Researcher: The target is a DUF4440 domain-containing protein from Flavobacteriaceae.

Target sequence: MVSFTTLSFGQVSNETDKKLIKNLVIESFDEIWSKLSSKNIDKYYTKDFLLLENGEVWTNDSIAKYLNKAVLEKPNPTRINTIEIIEIKVANKTAWVAYHNYATFSIDTKIVYKAHWLESATAILTDKGWKLEMLHSTPIKNE

Starting binder sequence: MMLDVNLSEEEIKELFELKERMKLKTEKAREDMRKFVRRIASRYVDDEDLEDETVISLQFEHDGHEYLFIFAKNEDGDWVFRIIKNRR

Backbone model:
């Protein structure tokens, strides 16, 4: 069991929250979209989460329905996301983050698709930690 | 092998019809889909480069939507396919 060293009061800062927000974004894509799993939606998204993409509005329920279908279809490529932070701003219990999201999709180590999105998201600090409340995604096609 | 391709309206219709026929799980439907994929891919690469490929993906745009068509040989040697609209 790894022991945590607690920071003294006054060392908890905006930079600590920015690291938590970055990890929230990274882990949410790994645990939801890369795994095609609805199991952990509530861990990373608020109950009223909205995804805005391609002129559509998605809710946790519509996302879960999509993932539950997608995980059963074959072939099912392995997805790896790489997040490149542009900016994170935190104010009290709210934050926004802007980032590039790059993904590779592979079957038997052969890449079948590469994707690149420019995204922004908002987050709110809940009793269970930071969660995303809205994400807007725009595809970038030149890849 | 990953290819960015342009499909005509007629080729889109043909792909959709082949997709429906693949639900019947017949050898002829699989062979016709393989022939379609090779016909499209041969516009972009030489047949020699296609001979031993086990994974072919075609990315195309239709009616303002991005599509990814994956055609792959599984562990049993059977060709399987998937079409994904606006990959998330």
């Amino acid at each position: 069991m790894v022991s945590f060293t607690t920071l003294s009061f006054g060392q908890v800062s905006n930079e600590t929250d920015k690291k938590l927000i970055k990890n929230l974004v990274i882990e949410s894509f790994d645990e939801i979209w890369s795994k095609l799993s609805s199991k952990n939606i509530d861990k990373y998204y608020t109950k009223d989460f909205l995804l805005l993409e391609n002129g559509e509005v998605w809710t946790n329920d519509s996302i879960a329905k999509y993932l539950n279908k997608a995980v059963l279809e074959k072939p099912n490529p392995t997805r790896i996301n790489t997040i490149e932070i542009i900016e994170i701003k935190v104010a009290n219990k709210t934050a926004w983050v802007a980032y590039h999201n790059y993904a590779t999709f592979s079957i038997d180590t052969k890449i079948v698709y590469k994707a690149h999105w420019l995204e922004s998201a908002t987050a709110i600090l809940t009793d269970k930690g930071w969660k995303l409340e809205m994400l807007h995604s725009t595809p970038i096609k030149n890849e | 092998m990953m290819l960015d391709v342009n499909l005509s309206e007629e080729e889109i219709k043909e792909l959709f019809e082949l997709k429906e026929r693949m639900k019947l799980k017949t050898e002829k439907a699989r062979e016709d889909m393989r022939k379609f994929v090779r016909r499209i891919a041969s516009r972009y690469v030489d047949d020699e480069d296609l001979e031993d490929e086990t994974v072919i993906s075609l990315q195309f745009e239709h009616d303002g939507h991005e599509y990814l068509f994956i055609f792959a040989k599984n562990e049993d040697g059977d060709w399987v396919f998937r079409i994904i609209k606006n990959r998330r």

All structures and effects on binding discussed here are inferred by computation, not measured.

What does Asp4Lys do in the binder's first strand?

Modeller: Predicted affinity is higher, so Lys4 enters the parent sequence, the best design so far and the basis for the next candidate. Neither aspartate nor lysine keeps a steady contact with the target. Reversing the charge could alter longer-range electrostatics or the binder's own fold, but the contacts do not explain the gain.

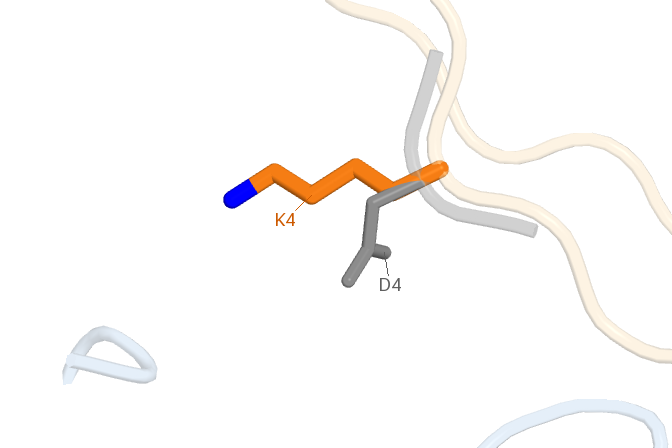
Asp4Lys is shown with the old side chain gray and the new one orange; target residues, blue in close-ups, are too distant to appear. Only one of the repeated predictions is pictured each time, with dashes for its possible hydrogen bonds; the description keeps to bonds found in a majority of the models.

Researcher: What about Leu68Tyr, in the third strand?

Modeller: This candidate is predicted to bind more weakly, so Leu68 stays. Both side chains rest against target Tyr113. The tyrosine adds a hydrogen bond to target Asn142, and binder Asn86 gains one to Tyr113. However, binder Gln59 loses Tyr113, and binder Ile70 loses target Pro75 and Pro77. The larger ring may disturb packing that is worth more than the new bonds.

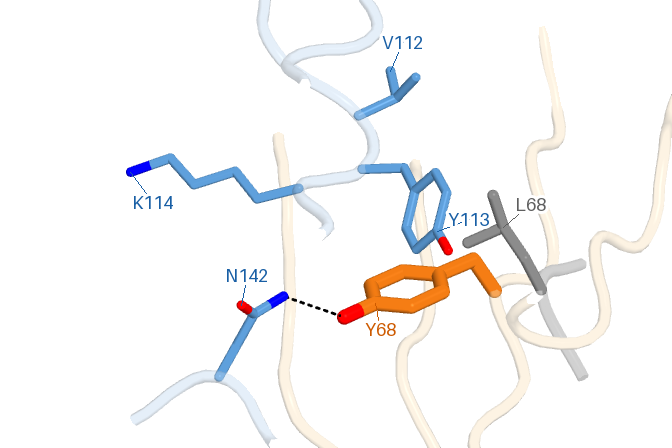
Leu68Tyr is shown with target Val112, Tyr113, Lys114 and Asn142.

Researcher: How do Ile70Ser and Phe81Ser fare together, in the third and fourth strands?

Modeller: Predicted affinity is far lower, and neither is kept. In the parent sequence, Ile70 lies against target Pro75, Pro77 and Ile107, while Phe81 only grazes target Lys74 and Pro75. The candidate has no reliably modelled binding position. A small polar serine plausibly suits Ile70's hydrophobic patch poorly, but the two effects cannot be separated.

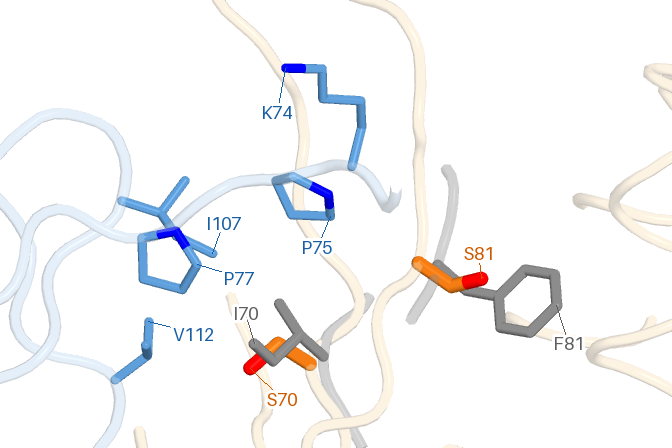
Ile70Ser and Phe81Ser appear with target Lys74, Pro75, Pro77, Ile107 and Val112.

Researcher: And Asn86Gln, in the binder's terminal loop?

Modeller: It is predicted to be damaging, so Asn86 remains. The asparagine just brushes target Asn54, whereas the longer glutamine reaches target Tyr113. Binder Arg87 gains a salt bridge to target Glu56 but leaves target Phe105 and Tyr113, and binder Arg88 loses its backbone hydrogen bond to target Arg79. The extra length seems to rearrange the loop unfavorably.

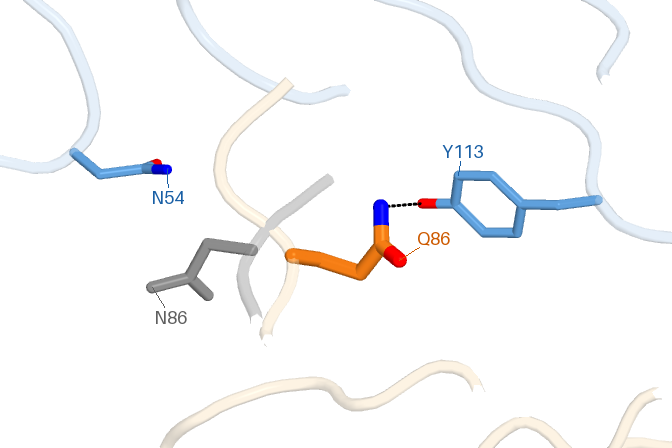
Asn86Gln is drawn beside target Asn54 and Tyr113.

Researcher: What happens with Val55Ile, in the second strand?

Modeller: Predicted affinity is about the same, and Val55 is retained. Valine touches target Ile107 and Lys110, while isoleucine keeps only Ile107. Binder Arg87 gains hydrogen bonds to target Tyr113 and the His116 backbone, and trades packing against target Phe105 for Trp117. Binder Arg82 loses target Lys74, and binder Arg88 its bond to target Arg79. These gains and losses may cancel.

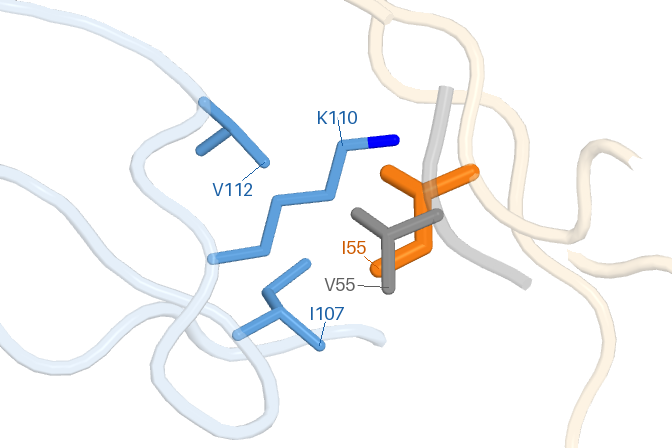
Val55Ile is shown with target Ile107, Lys110 and Val112.

Researcher: Suppose Glu66Asp, in the third strand, is combined with Phe81Ala?

Modeller: The pair is predicted to be very damaging and is dropped. In the parent sequence, Glu66 makes only marginal contact with target Tyr113, as Phe81 does with target Lys74 and Pro75. The candidate cannot be placed on the target with confidence. Both side chains get shorter, but such faint contacts do not explain so large a loss.

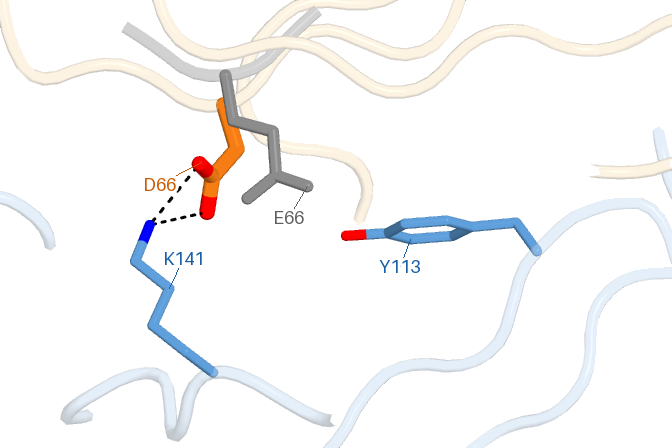
Glu66Asp appears with target Tyr113 and Lys141.

Researcher: What of Gln59Phe in the second strand with Arg82Met in the fourth?

Modeller: This candidate is predicted to bind more weakly, leaving the parent sequence unchanged. Gln59 sits against target Tyr113. Arg82 runs along target Glu73, Lys74 and Pro75, forming a salt bridge with Glu73 and a hydrogen bond to the Pro75 backbone. Methionine's side chain can make neither polar interaction, which may matter, but no dependable complex emerges and the phenylalanine could equally be responsible.

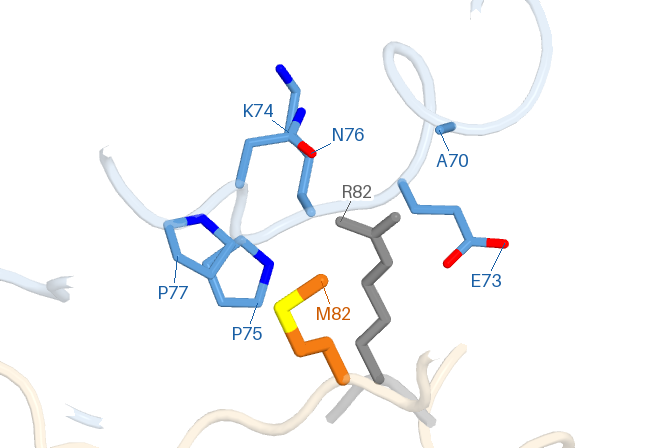
Arg82Met is drawn with target Ala70 and the stretch from Glu73 to Pro77.

Researcher: And Arg82Gln alone?

Modeller: It is predicted to be tolerated, with no clear gain, so Arg82 stays. Glutamine gives up the salt bridge and the contacts with target Glu73 and Lys74, yet still lies against target Pro75 and hydrogen bonds to its backbone. This suggests the positive charge is dispensable, at least while the Pro75 interactions survive.

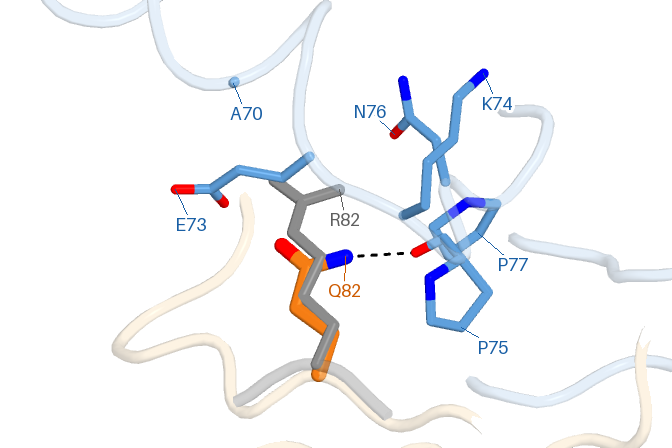
Arg82Gln is shown with target Ala70, Glu73, Lys74, Pro75, Asn76 and Pro77.

Researcher: How about Val55Tyr together with Arg87Phe, in the terminal loop?

Modeller: Predicted affinity is much lower, and both are set aside. In the parent sequence, Val55 meets target Ile107 and Lys110, and Arg87 meets target Phe105 and Tyr113. The candidate's placement is too uncertain to assign new contacts. Either rigid aromatic ring might crowd its site, but neither is examined alone.

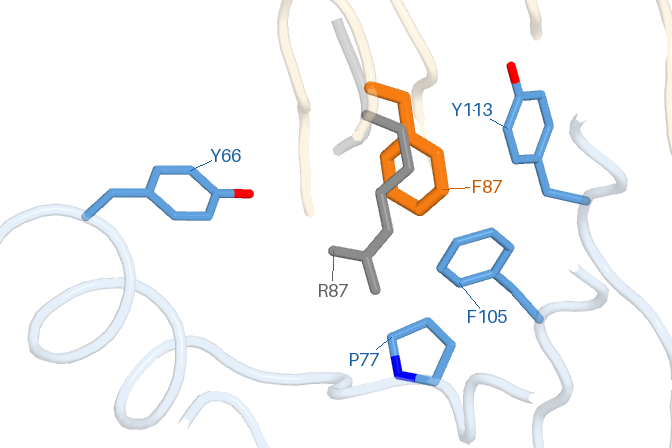
Arg87Phe appears with target Tyr66, Pro77, Phe105 and Tyr113.

Researcher: What does Arg87Pro do?

Modeller: It is predicted to be advantageous, and Pro87 joins Lys4 in the parent sequence. Proline keeps the contact with target Tyr113 but not arginine's contact with target Phe105, so added packing does not account for the gain. Because its ring restricts the backbone, proline may hold the loop in a shape that suits the target.

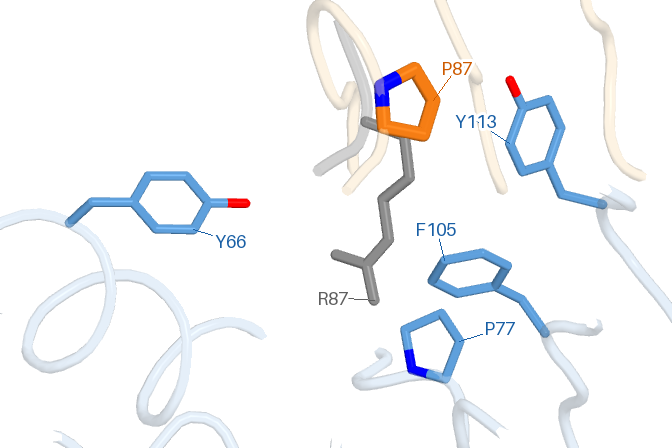
Arg87Pro is drawn with target Tyr66, Pro77, Phe105 and Tyr113.

Researcher: What about Thr54Trp, in the loop before the second strand, with Val80Glu in the fourth strand?

Modeller: The candidate is predicted to bind more tightly, and both are carried forward. Threonine's hydrogen bond to target Lys110 gives way to tryptophan lying across target Ile107, Asp108 and Lys110. Valine rests on target Pro75, whereas glutamate only skims Lys74 and Pro75. Binder Glu53 also gains a salt bridge to Lys110, while binder Ile70 loses Ile107. Broader packing or negative charge near the target's lysines might help, but neither substitution can take the credit alone.

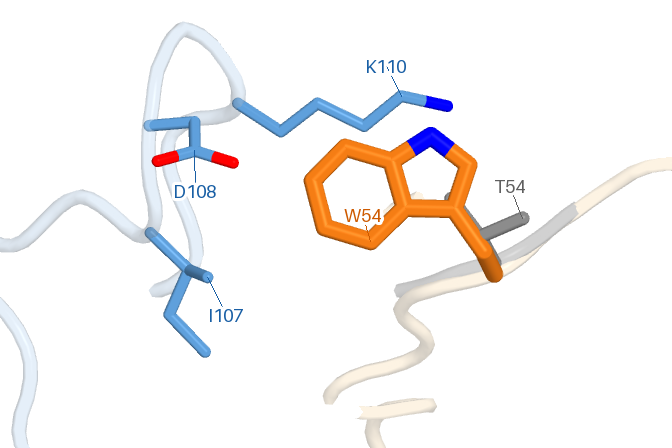
Thr54Trp is shown with target Ile107, Asp108 and Lys110.

Researcher: And Met2Leu, in the first strand, with Glu80Ile?

Modeller: Predicted affinity hardly moves, so neither is adopted. Leucine covers target Val112 and Tyr113 as methionine does. Isoleucine makes fuller contact with target Lys74 and Pro75 than glutamate, but that brings no evident benefit in this pairing.

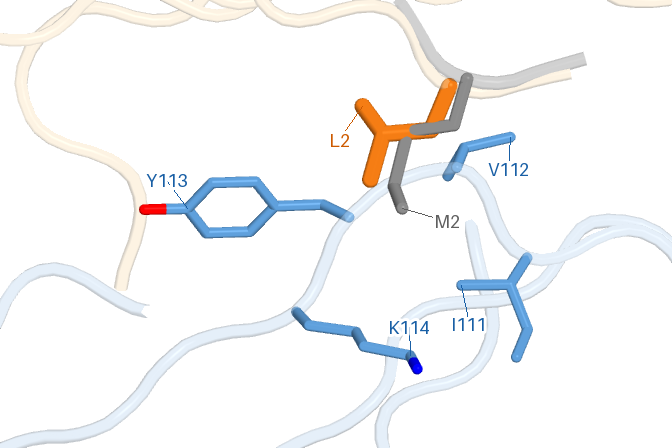
Met2Leu appears with target Ile111, Val112, Tyr113 and Lys114.

Researcher: What follows from Arg38Tyr, in the second helix, plus Trp54Thr?

Modeller: Together they are predicted to be tolerated without improvement, and the parent sequence stands. Neither residue at binder position 38 holds a target contact. Threonine restores the hydrogen bond to target Lys110 in place of tryptophan's broad packing. Unless Tyr38 compensates indirectly, the large ring at position 54 seems unnecessary.

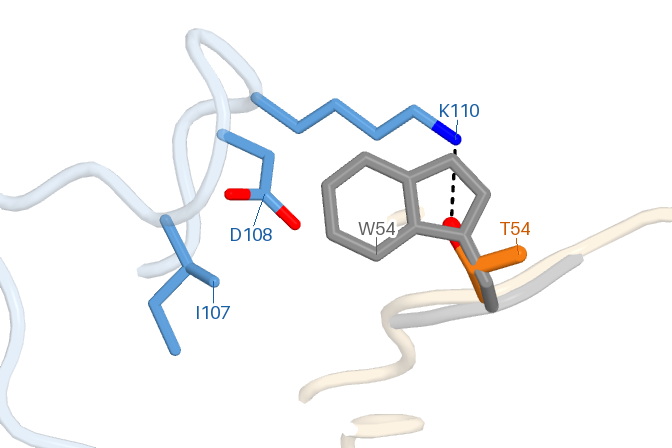
Trp54Thr is drawn with target Ile107, Asp108 and Lys110.

Researcher: How does Glu80Gln compare?

Modeller: Predicted affinity is essentially unchanged, and Glu80 stays. Both side chains lightly touch target Lys74 and Pro75. Since glutamine has a similar shape without the charge, a negative charge here appears to contribute little.

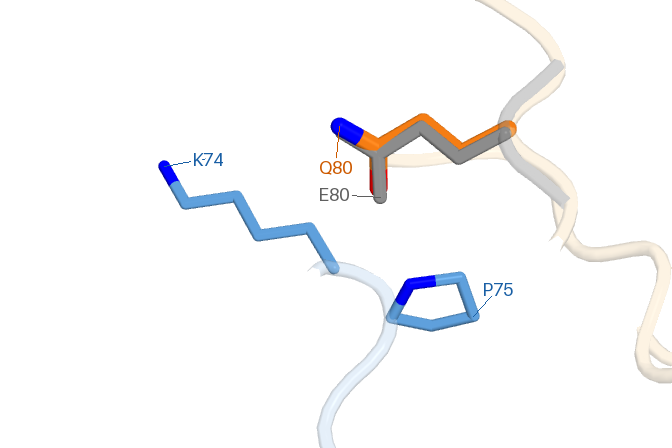
Glu80Gln is shown beside target Lys74 and Pro75.

Researcher: And Phe81Tyr, next along that strand?

Modeller: It is predicted to be neutral and is not taken up. Either ring sits at the fringe of target Lys74 and Pro75, and the added hydroxyl finds no hydrogen-bonding partner on the target.

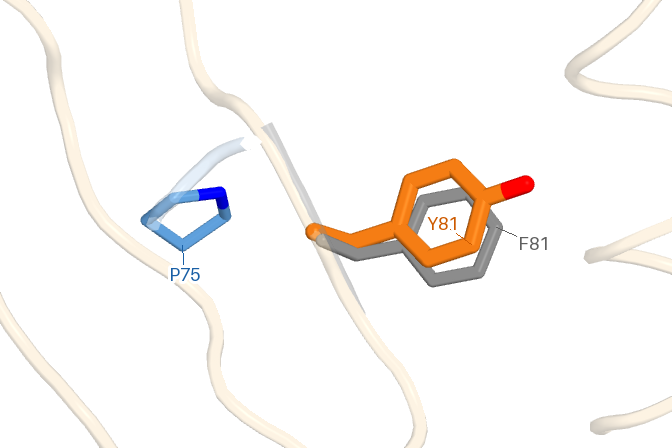
Phe81Tyr appears with target Pro75.

Researcher: What about Trp79Tyr, also in the fourth strand?

Modeller: This candidate is predicted to bind about as tightly as the parent sequence, which keeps Trp79. Neither residue engages the target consistently, and the smaller aromatic presumably serves any structural role adequately.

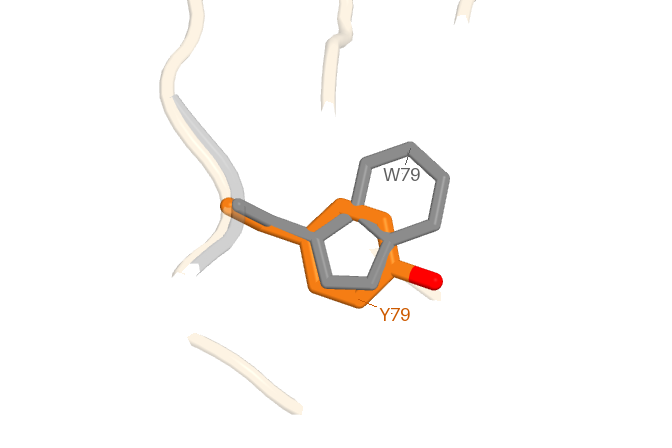
Trp79Tyr is shown with no target residue near enough to draw.

Researcher: What happens when Trp54Asp is paired with Phe81Ala?

Modeller: Predicted affinity is higher, and both enter the parent sequence. Aspartate abandons tryptophan's packing against target Ile107, Asp108 and Lys110, keeping just a glancing contact with Lys110. Alanine, like phenylalanine, scarcely reaches target Lys74 and Pro75. Attraction between aspartate and Lys110 is conceivable, but the contacts do not explain the gain or assign it to either substitution. Since Ala81 is acceptable here, the earlier loss with Glu66Asp and Phe81Ala may reflect Asp66 or that particular combination.

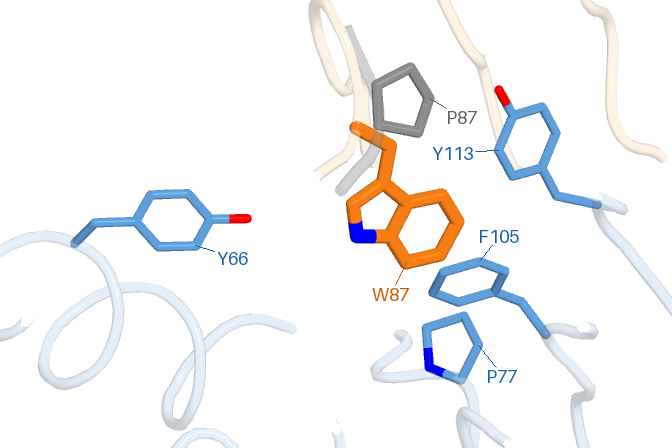
Pro87Trp is drawn with target Tyr66, Pro77, Phe105 and Tyr113.

Researcher: Going back a step, Pro87Trp comes before that pair, in the parent sequence that still has Trp54 and Phe81. How does it fare?

Modeller: It is predicted to bind more weakly than that parent sequence, so Pro87 is kept. Proline contacts target Tyr113, and tryptophan extends this to target Pro77 and Phe105, while binder Glu66 loses its packing against Tyr113. The added surface may not repay that loss or the loss of proline's backbone restraint.

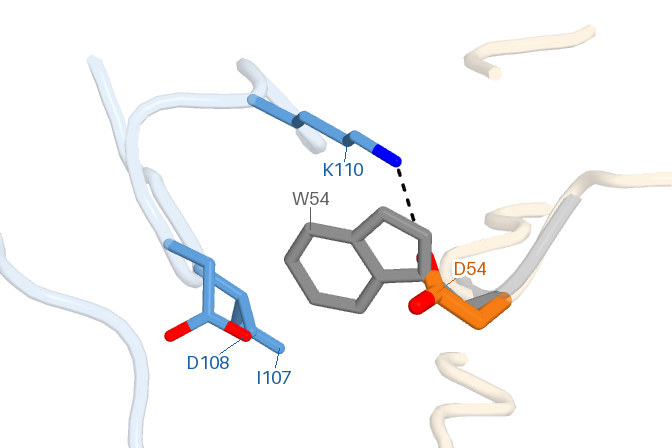
Trp54Asp is shown with target Ile107, Asp108 and Lys110.

Researcher: With Asp54 and Ala81 in place, what do Met2Val and Ile56Phe, the latter in the second strand, do?

Modeller: They are predicted to be damaging, and neither is kept. Methionine spans target Val112 and Tyr113, while the shorter valine reaches only Val112. Binder Val55 also loses target Ile107. Neither residue at binder position 56 has a lasting target contact, though phenylalanine could shift the strand, so either substitution may contribute.

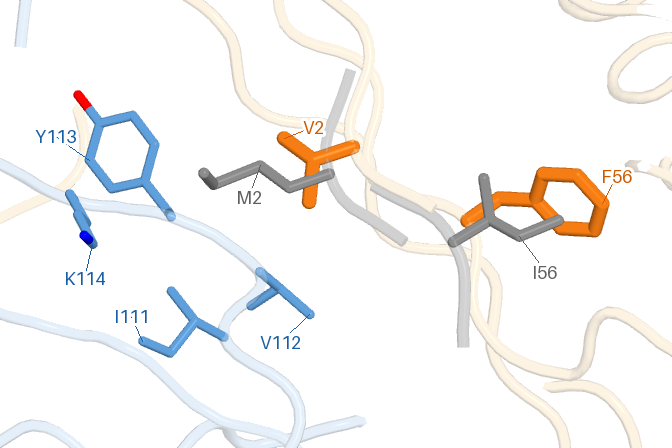
Met2Val and Ile56Phe appear with target Ile111, Val112, Tyr113 and Lys114.

Researcher: Which design is best overall?

Modeller: It carries Asp4Lys, Thr54Asp, Val80Glu, Phe81Ala and Arg87Pro relative to the start. It is predicted to bind far more tightly, and its interface is modelled with confidence.

Final binder sequence: MMLKVNLSEEEIKELFELKERMKLKTEKAREDMRKFVRRIASRYVDDEDLEDEDVISLQFEHDGHEYLFIFAKNEDGDWEARIIKNPR

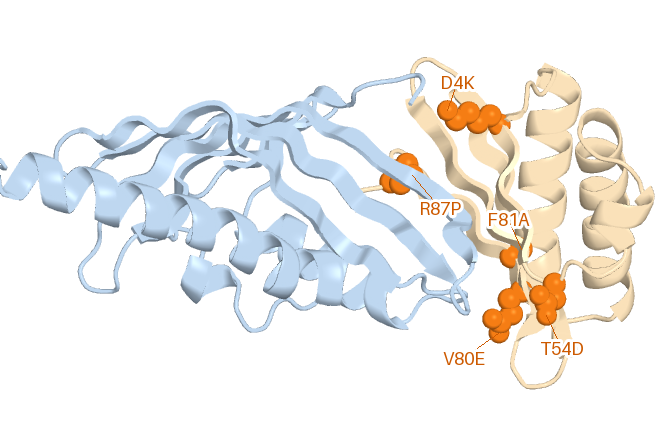
The final complex shows the target in pale blue and the binder in pale orange, with side chains that differ from the start as orange spheres.

Researcher: What does this target want from a binder?

Modeller: The predictions favor a sheet of moderately sized, largely hydrophobic side chains. Binder Met2, Gln59, Glu66, Leu68 and Pro87 surround target Tyr113, with Glu66 also hydrogen bonding to it, and binder Ser57 bonds to the backbone of target Val112. Binder Val55 and Ala72 meet target Ile107, while binder Ile70 covers target Pro75 and Pro77. At binder position 82, arginine or glutamine can donate a hydrogen bond to the Pro75 backbone.

In the binder's terminal loop, the predictions favor Asn86 and Pro87, beside an Arg88 that lies against target Trp33, Trp58 and Tyr66 and forms a salt bridge with target Glu53. Lysine is preferred to aspartate at binder position 4, while positions 54 and 80 accept varied chemistry.

They disfavor tyrosine at binder position 68, glutamine at 86 and tryptophan at 87, where new contacts come at the expense of existing ones. Shorter side chains at 2, 66 or 70, aromatics at 55, 56 or 59, and methionine at 82 also warrant caution, though that evidence comes only from paired substitutions.